Designing a minibinder against ClpX

An arginine marks this site on ClpX, the ATP-binding subunit of the Clp protease, here from Bacteroidota. Its long, charged side chain projects from a helix between hydrophobic patches. The starting design, a 91-residue minibinder, meets this surface with its third and fourth helices. All structures and binding effects described here are computed, and none is measured.

Target sequence: MPVLTYLHPLDRKALRTILTEPKNALVKQYHKLFDLDGVKLKIEDEVLDYIVDTSIEYKLGARGLRSICEAIMVDAMYETPSQAKKSLVIKLDYAKKKIDKFTGILAASA

Starting binder: GEEIELSDEELEAYFESLMAEVEKAMENGEDPEEVVSKAVSKLSEENLDILADFVAKGMKEGKNKKVLLVIFFGIQDKFIDIILERIKNNQ

Folding the sequences together gives this model.
Amino acid sequence: MPVLTYLHPLDRKALRTILTEPKNALVKQYHKLFDLDGVKLKIEDEVLDYIVDTSIEYKLGARGLRSICEAIMVDAMYETPSQAKKSLVIKLDYAKKKIDKFTGILAASA
Amino acid sequence: GEEIELSDEELEAYFESLMAEVEKAMENGEDPEEVVSKAVSKLSEENLDILADFVAKGMKEGKNKKVLLVIFFGIQDKFIDIILERIKNNQ
């Protein structure tokens, strides 16, 4: 019996779909919340790929997408109204800093 | 186990009660994510959509953002579960 130790290509595609595609996808929900604050949000594609890759690496599954997104976004949401910004771009170096802090917490908890 | 369907009036009261419960959990050092997870676990997708609208309205009105974000993230977890189940059932 082979031991399945790899995420199937469909599983990666499914995770990316959950993140961006349906009506209630995570990215769409973040755009909605920032739009209410008058902020045009843009999350670069490479950040989206990194979110999915992180969830796969740490074996967090689909629910890991939400936790990783929270790690990236909550500080930006908290800070943005006081900055009077009209747009916000989430770039990879910023996302990596937030994700590294989150994954360090996961390693300490294990 | 079974999904429940609440009326709009019931959901508004449910949301206000949930806001209070999350705030209390934060004050007491309890797990606010678990509070939200339990609260949304049996809600239908339609009820979750309406609950998310209450969160968005609260954010615009300048209500307690920390509490609202915890609820927001719990709703997202439940949406993910629903989407994942649909994907798996189509395969």

Each step makes substitutions in the binder and is compared with the baseline, the best design so far.

Problem: What follows from changing Gln76 to Arg and Ile83 to Met, both in helix 4?

Solution: Binding is predicted to weaken greatly. Gln76 lies against target Leu26 and Arg66, and Ile83 against target Pro22, but the variant has no reliable placement. Repulsion between the two arginines is one possible cause.

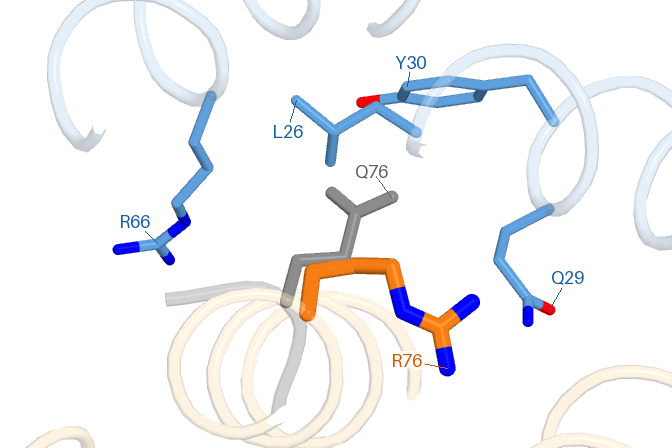
Gln76 to Arg near target Leu26, Gln29, Tyr30 and Arg66, with the old side chain gray, the new one orange and target residues blue. In every panel, a dashed line is a polar contact in that particular model; a bond that most other predictions lack is treated as absent in the text.

Problem: How does the binder fare with Met59 to Phe in helix 3 and Phe72 to Tyr in helix 4?

Solution: The calculation disfavors the pair. Phe59 rests on target Leu33, while Tyr72 hydrogen-bonds to target Gln29 but loses the phenylalanine's contact with target Tyr30. A hydroxyl may suit this largely hydrophobic spot poorly.

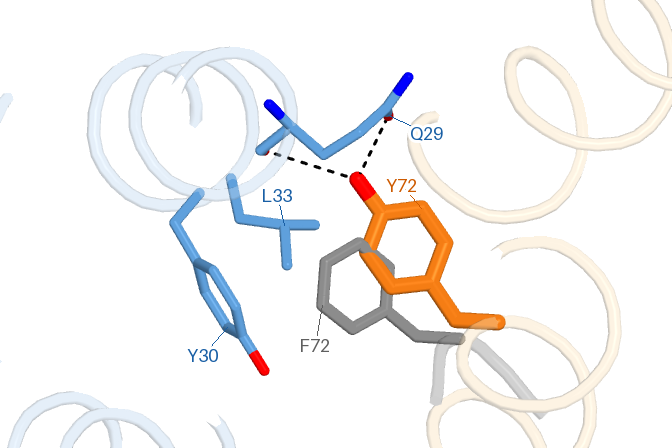
Phe72 to Tyr beside target Gln29, Tyr30 and Leu33.

Problem: What about Ala56 to Ile, in helix 3, with Gln76 to Thr?

Solution: This is predicted to be very damaging. Ala56 only grazes target Leu33 and Leu36, and the variant yields no trustworthy complex to compare. Both new side chains branch near the backbone, which helices generally accommodate poorly.

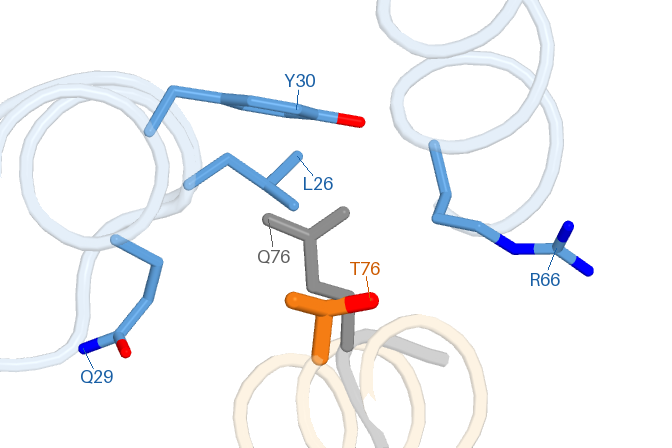
Gln76 to Thr among target Leu26, Gln29, Tyr30 and Arg66.

Problem: What happens with Lys60 to Phe, Phe73 to Gln and, at the chain's end, Gln91 to Val?

Solution: The trio is strongly disfavored by the calculation. Of the original residues, only Phe73 makes substantial contact, covering target Arg66, Glu70 and Val74. The variant's position is too uncertain to reveal which substitution matters.

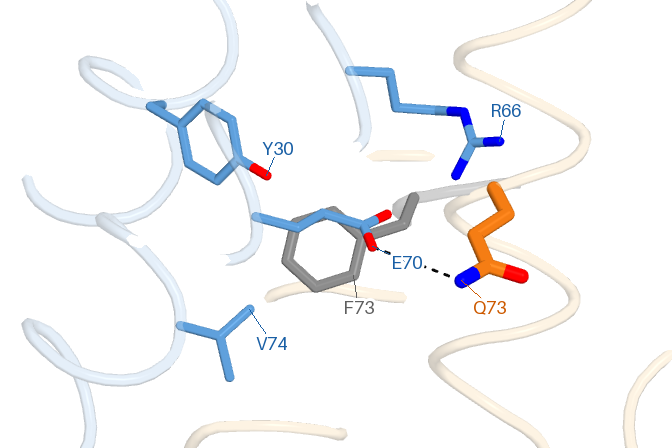
Phe73 to Gln near target Tyr30, Arg66, Glu70 and Val74.

Problem: What is the effect of Lys60 to Ile with Ile83 to Lys?

Solution: Together they are predicted to weaken binding. Ile60 settles against target Leu36, and Lys83 adds target Ile18 to the existing Pro22 contact, though binder Phe73 leaves target Val74. Placing a charge beside nonpolar residues may cost more than the packing returns.

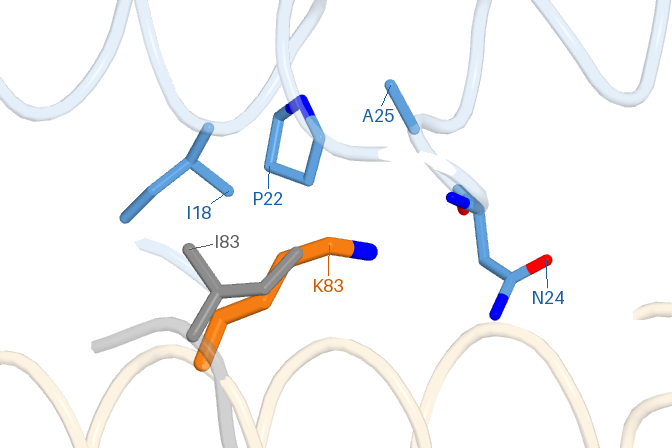
Ile83 to Lys beside target Ile18, Pro22, Asn24 and Ala25.

Problem: How do Glu45 to Leu, in helix 3, and Gln76 to Ile compare with the baseline?

Solution: They are predicted to be damaging. Ile76 adds contact with target Gln29, but Leu45 cannot keep the glutamate's hydrogen bond to target Asn24, and binder Asp49 loses its salt bridge to target Lys23. These polar losses may outweigh the gain.

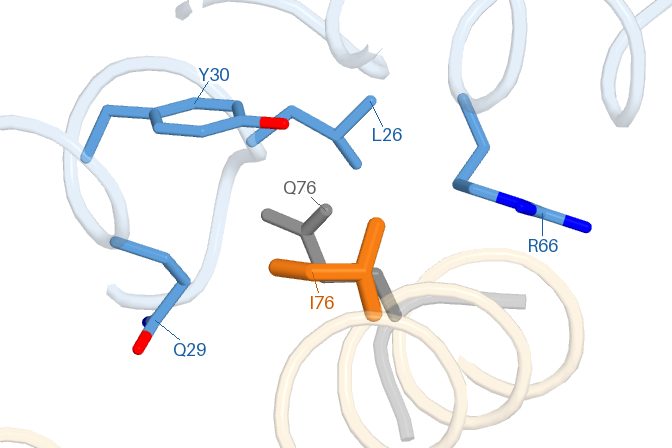
Gln76 to Ile among target Leu26, Gln29, Tyr30 and Arg66.

Problem: What comes of Ala56 to Leu with Asp77 to Met, in helix 4?

Solution: The calculation disfavors this combination. Leu56 reaches target Lys32 and Leu36, but binder Asp53 loses its salt bridge to that lysine. The new methionine touches target Arg63 and Arg66 without the aspartate's charge pairing to Arg66. Packing seems a poor exchange for two salt bridges.

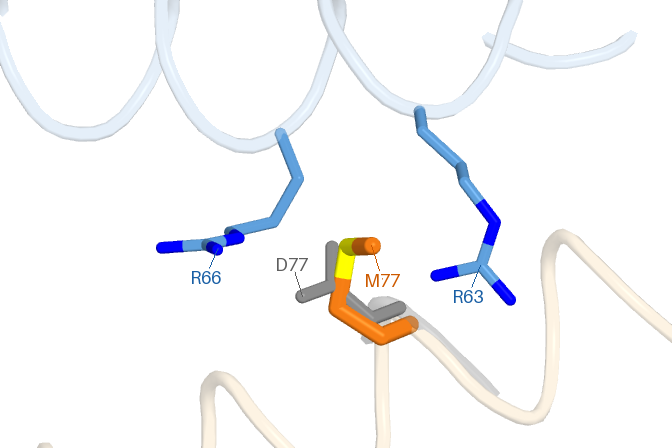
Asp77 to Met facing target Arg63 and Arg66.

Problem: What do Leu69 to Met and Gln76 to Met do in helix 4?

Solution: They are predicted to strengthen binding, and both enter the baseline. Leu69 touches just target Met77, whereas Met69 also spans target Val74 and Tyr78. Met76 keeps target Leu26 and exchanges Arg66 for Gln29. Flexible, nonpolar chains plausibly fit both patches, though their shares cannot be separated.

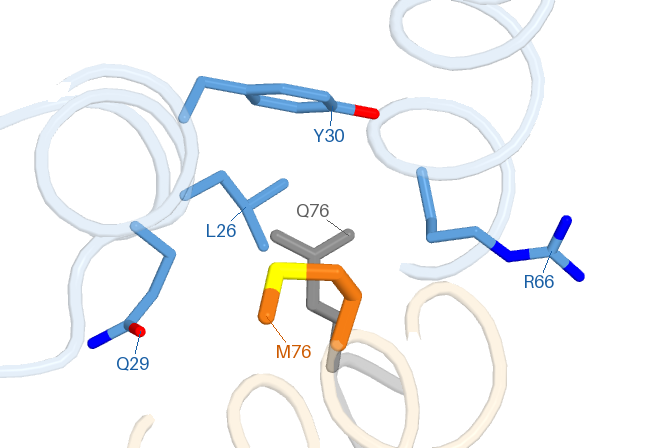
Gln76 to Met among target Leu26, Gln29, Tyr30 and Arg66.

Problem: What results from Phe73 to Asn with Met76 to Leu?

Solution: The pair is predicted to be advantageous and is carried forward. Asn73 gives up the ring's contact with target Met77, stays against target Arg66 and hydrogen-bonds to target Glu70. Leu76 retains target Leu26 and Gln29 while adding Tyr30 and Arg66. This suggests a good match, with an amide beside the charges and leucine filling the hollow.

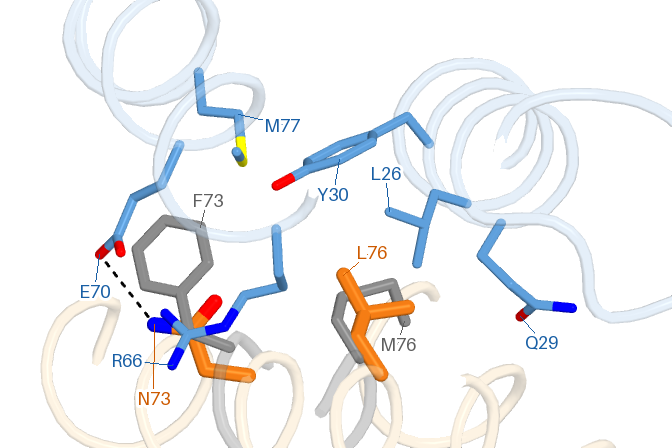
Met76 to Leu and Phe73 to Asn with target Leu26, Gln29, Tyr30, Arg66, Glu70 and Met77.

Problem: How is Ile83 to Lys received alongside its neighbor, Leu84 to Phe?

Solution: Weaker binding is predicted. Lys83 forms a salt bridge with target Glu21 but leaves Pro22. Phe84 keeps target Leu10 and reaches His8, abandoning the leucine's contacts with Ile18 and Ala62. The original aliphatic pair probably fits this patch better.

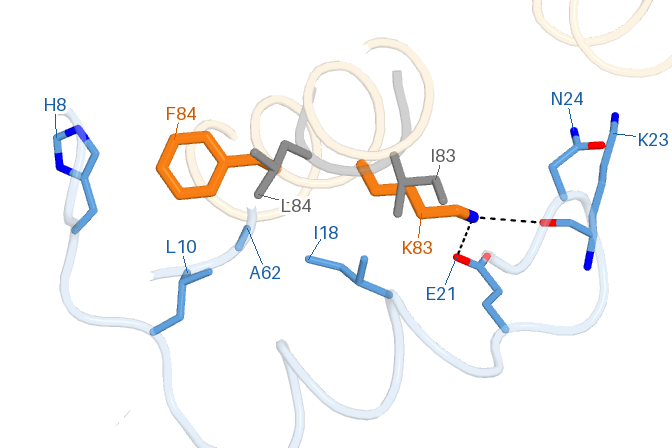
Ile83 to Lys and Leu84 to Phe with target His8, Leu10, Ile18, Glu21, Lys23, Asn24 and Ala62.

Problem: What if Asp53 to Lys is combined with Asp77 to Tyr?

Solution: The change is predicted to be severely damaging. The salt bridges to target Lys32 and Arg66 both disappear, although Tyr77 hydrogen-bonds to the arginine. Removing two negative charges from a positive surface, and reversing one, likely explains the result.

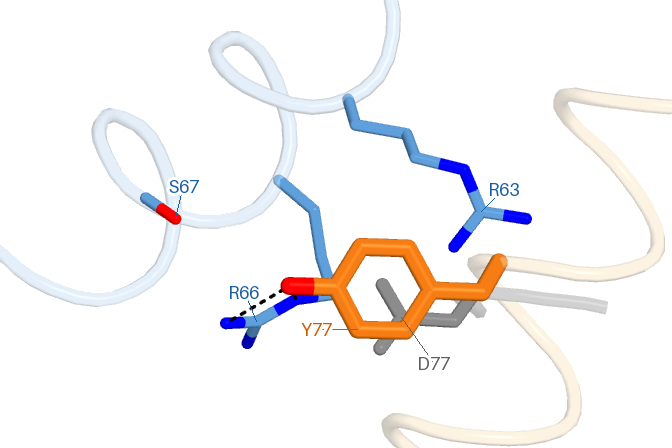
Asp77 to Tyr near target Arg63, Arg66 and Ser67.

Problem: Where do Asn73 to Trp and Leu84 to Glu leave the design?

Solution: They are predicted to be tolerated, with no clear gain, so the baseline stands. Trp73 trades the hydrogen bond to target Glu70 for packing across Arg66, Glu70 and Val74. Glu84 keeps target Leu10 but loses Ile18 and Ala62. A gain at one position could be masking a loss at the other.

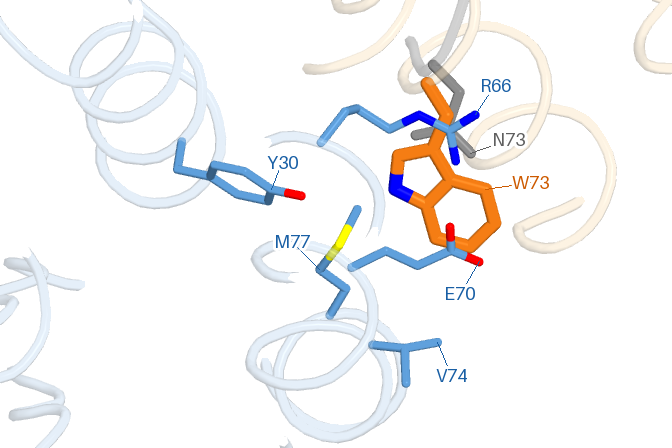
Asn73 to Trp near target Tyr30, Arg66, Glu70, Val74 and Met77.

Problem: What follows from Lys57 to Val, Leu76 to Ser and Asp77 to Ser?

Solution: Binding is predicted to weaken sharply. Position 57 only brushes target Leu36 either way. Ser76 loses target Leu26, Gln29 and Tyr30, and Ser77 offers target Arg66 a hydrogen bond in place of a salt bridge. The serines probably leave the center underfilled and its charge unmatched.

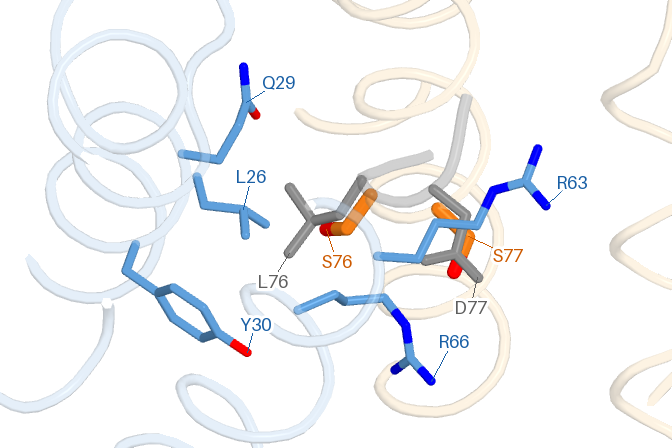
Leu76 to Ser and Asp77 to Ser with target Leu26, Gln29, Tyr30, Arg63 and Arg66.

Problem: How does helix 4 respond to Phe79 to Met and Asp81 to Pro?

Solution: These substitutions are disfavored by the calculation. Met79 preserves the contacts with target Asn24 and Gln29, but Pro81 forfeits the salt bridge to target Arg63. Proline may also distort the helix, consistent with binder Ile83 and Leu84 losing contacts.

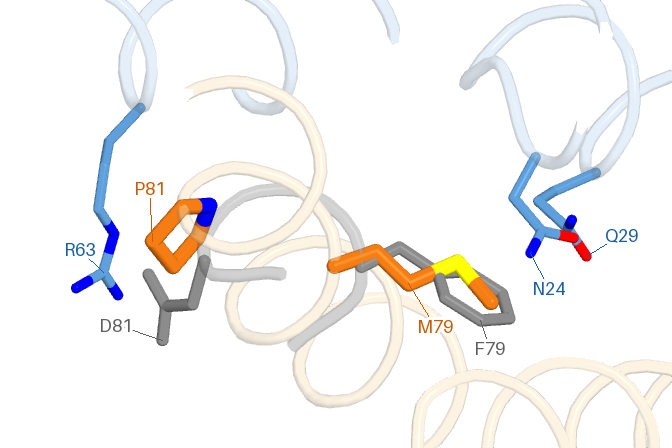
Phe79 to Met and Asp81 to Pro with target Asn24, Gln29 and Arg63.

Problem: What do Ala52 to Phe, Lys65 to Arg and Phe79 to His do together?

Solution: The calculation favors them, and all three join the baseline. Where Ala52 hardly reaches the target, Phe52 lies across target Gln29, Lys32 and Leu33. Arg65 stays on target Tyr78 and adds a hydrogen bond to the backbone of target Met77, while His79 gains one to target Asn24. Any of these may offset binder Asp49 losing its bonds to target Lys32.

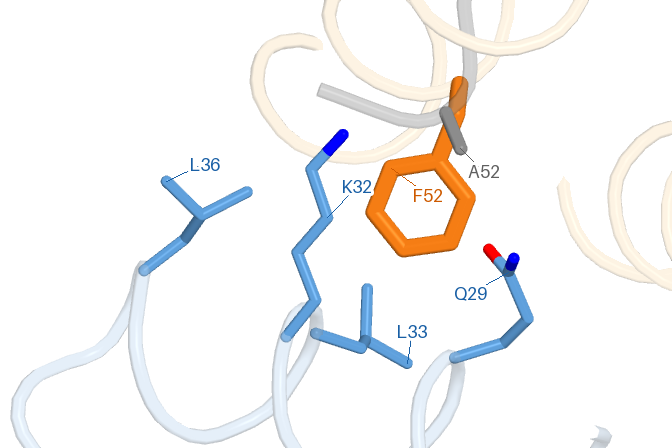
Ala52 to Phe beside target Gln29, Lys32, Leu33 and Leu36.

Problem: What is the effect of Asp49 to Ser with Lys88 to Leu?

Solution: The pair is predicted to be neutral and is not kept. Ser49 hydrogen-bonds to target Lys32, which the aspartate now scarcely touches, and Leu88 finds target Leu7 where lysine has no lasting partner. Binder Arg65 loses its backbone hydrogen bond, perhaps canceling these peripheral gains.

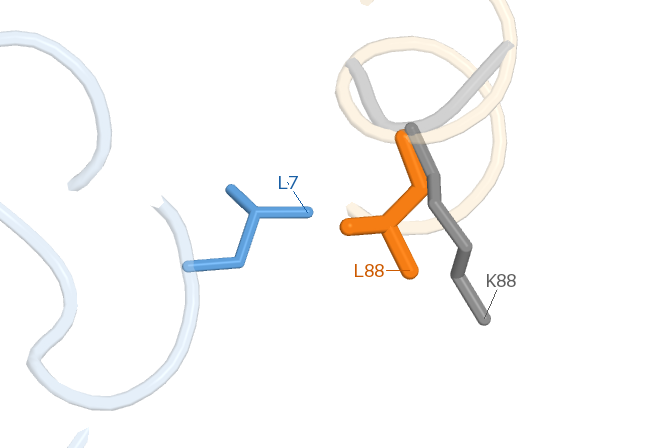
Lys88 to Leu beside target Leu7.

The best design overall carries Ala52 to Phe, Lys65 to Arg, Leu69 to Met, Phe73 to Asn, Gln76 to Leu and Phe79 to His. It is predicted to bind far better than the start, with a confidently modelled interface.

Final binder: GEEIELSDEELEAYFESLMAEVEKAMENGEDPEEVVSKAVSKLSEENLDILFDFVAKGMKEGKNRKVLMVIFNGILDKHIDIILERIKNNQ

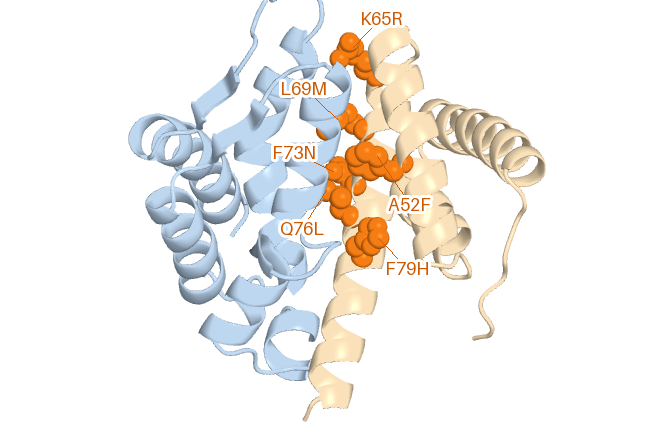
The final complex, with the target pale blue, the binder pale orange and side chains that differ from the start as orange spheres.

Although no substitution is tested alone, the predictions favor a nonpolar stripe along helix 4. It includes Leu76 against target Leu26 and Tyr30, Met69 and Phe72 around target Met77, and Ile80, Ile83 and Leu84 around target Ile18. From helix 3, Phe52 extends the packing onto target Leu33.

Around that stripe, they favor acidic binder residues at 53, 77 and 81, facing target Lys32, Arg66 and Arg63. Hydrogen-bonding side chains suit 45, 65 and 79, while 73 appears to accept asparagine or tryptophan. The predictions argue against designs that lose those salt bridges or carry a small polar or positive residue at 76, lysine at 83, or proline within helix 4.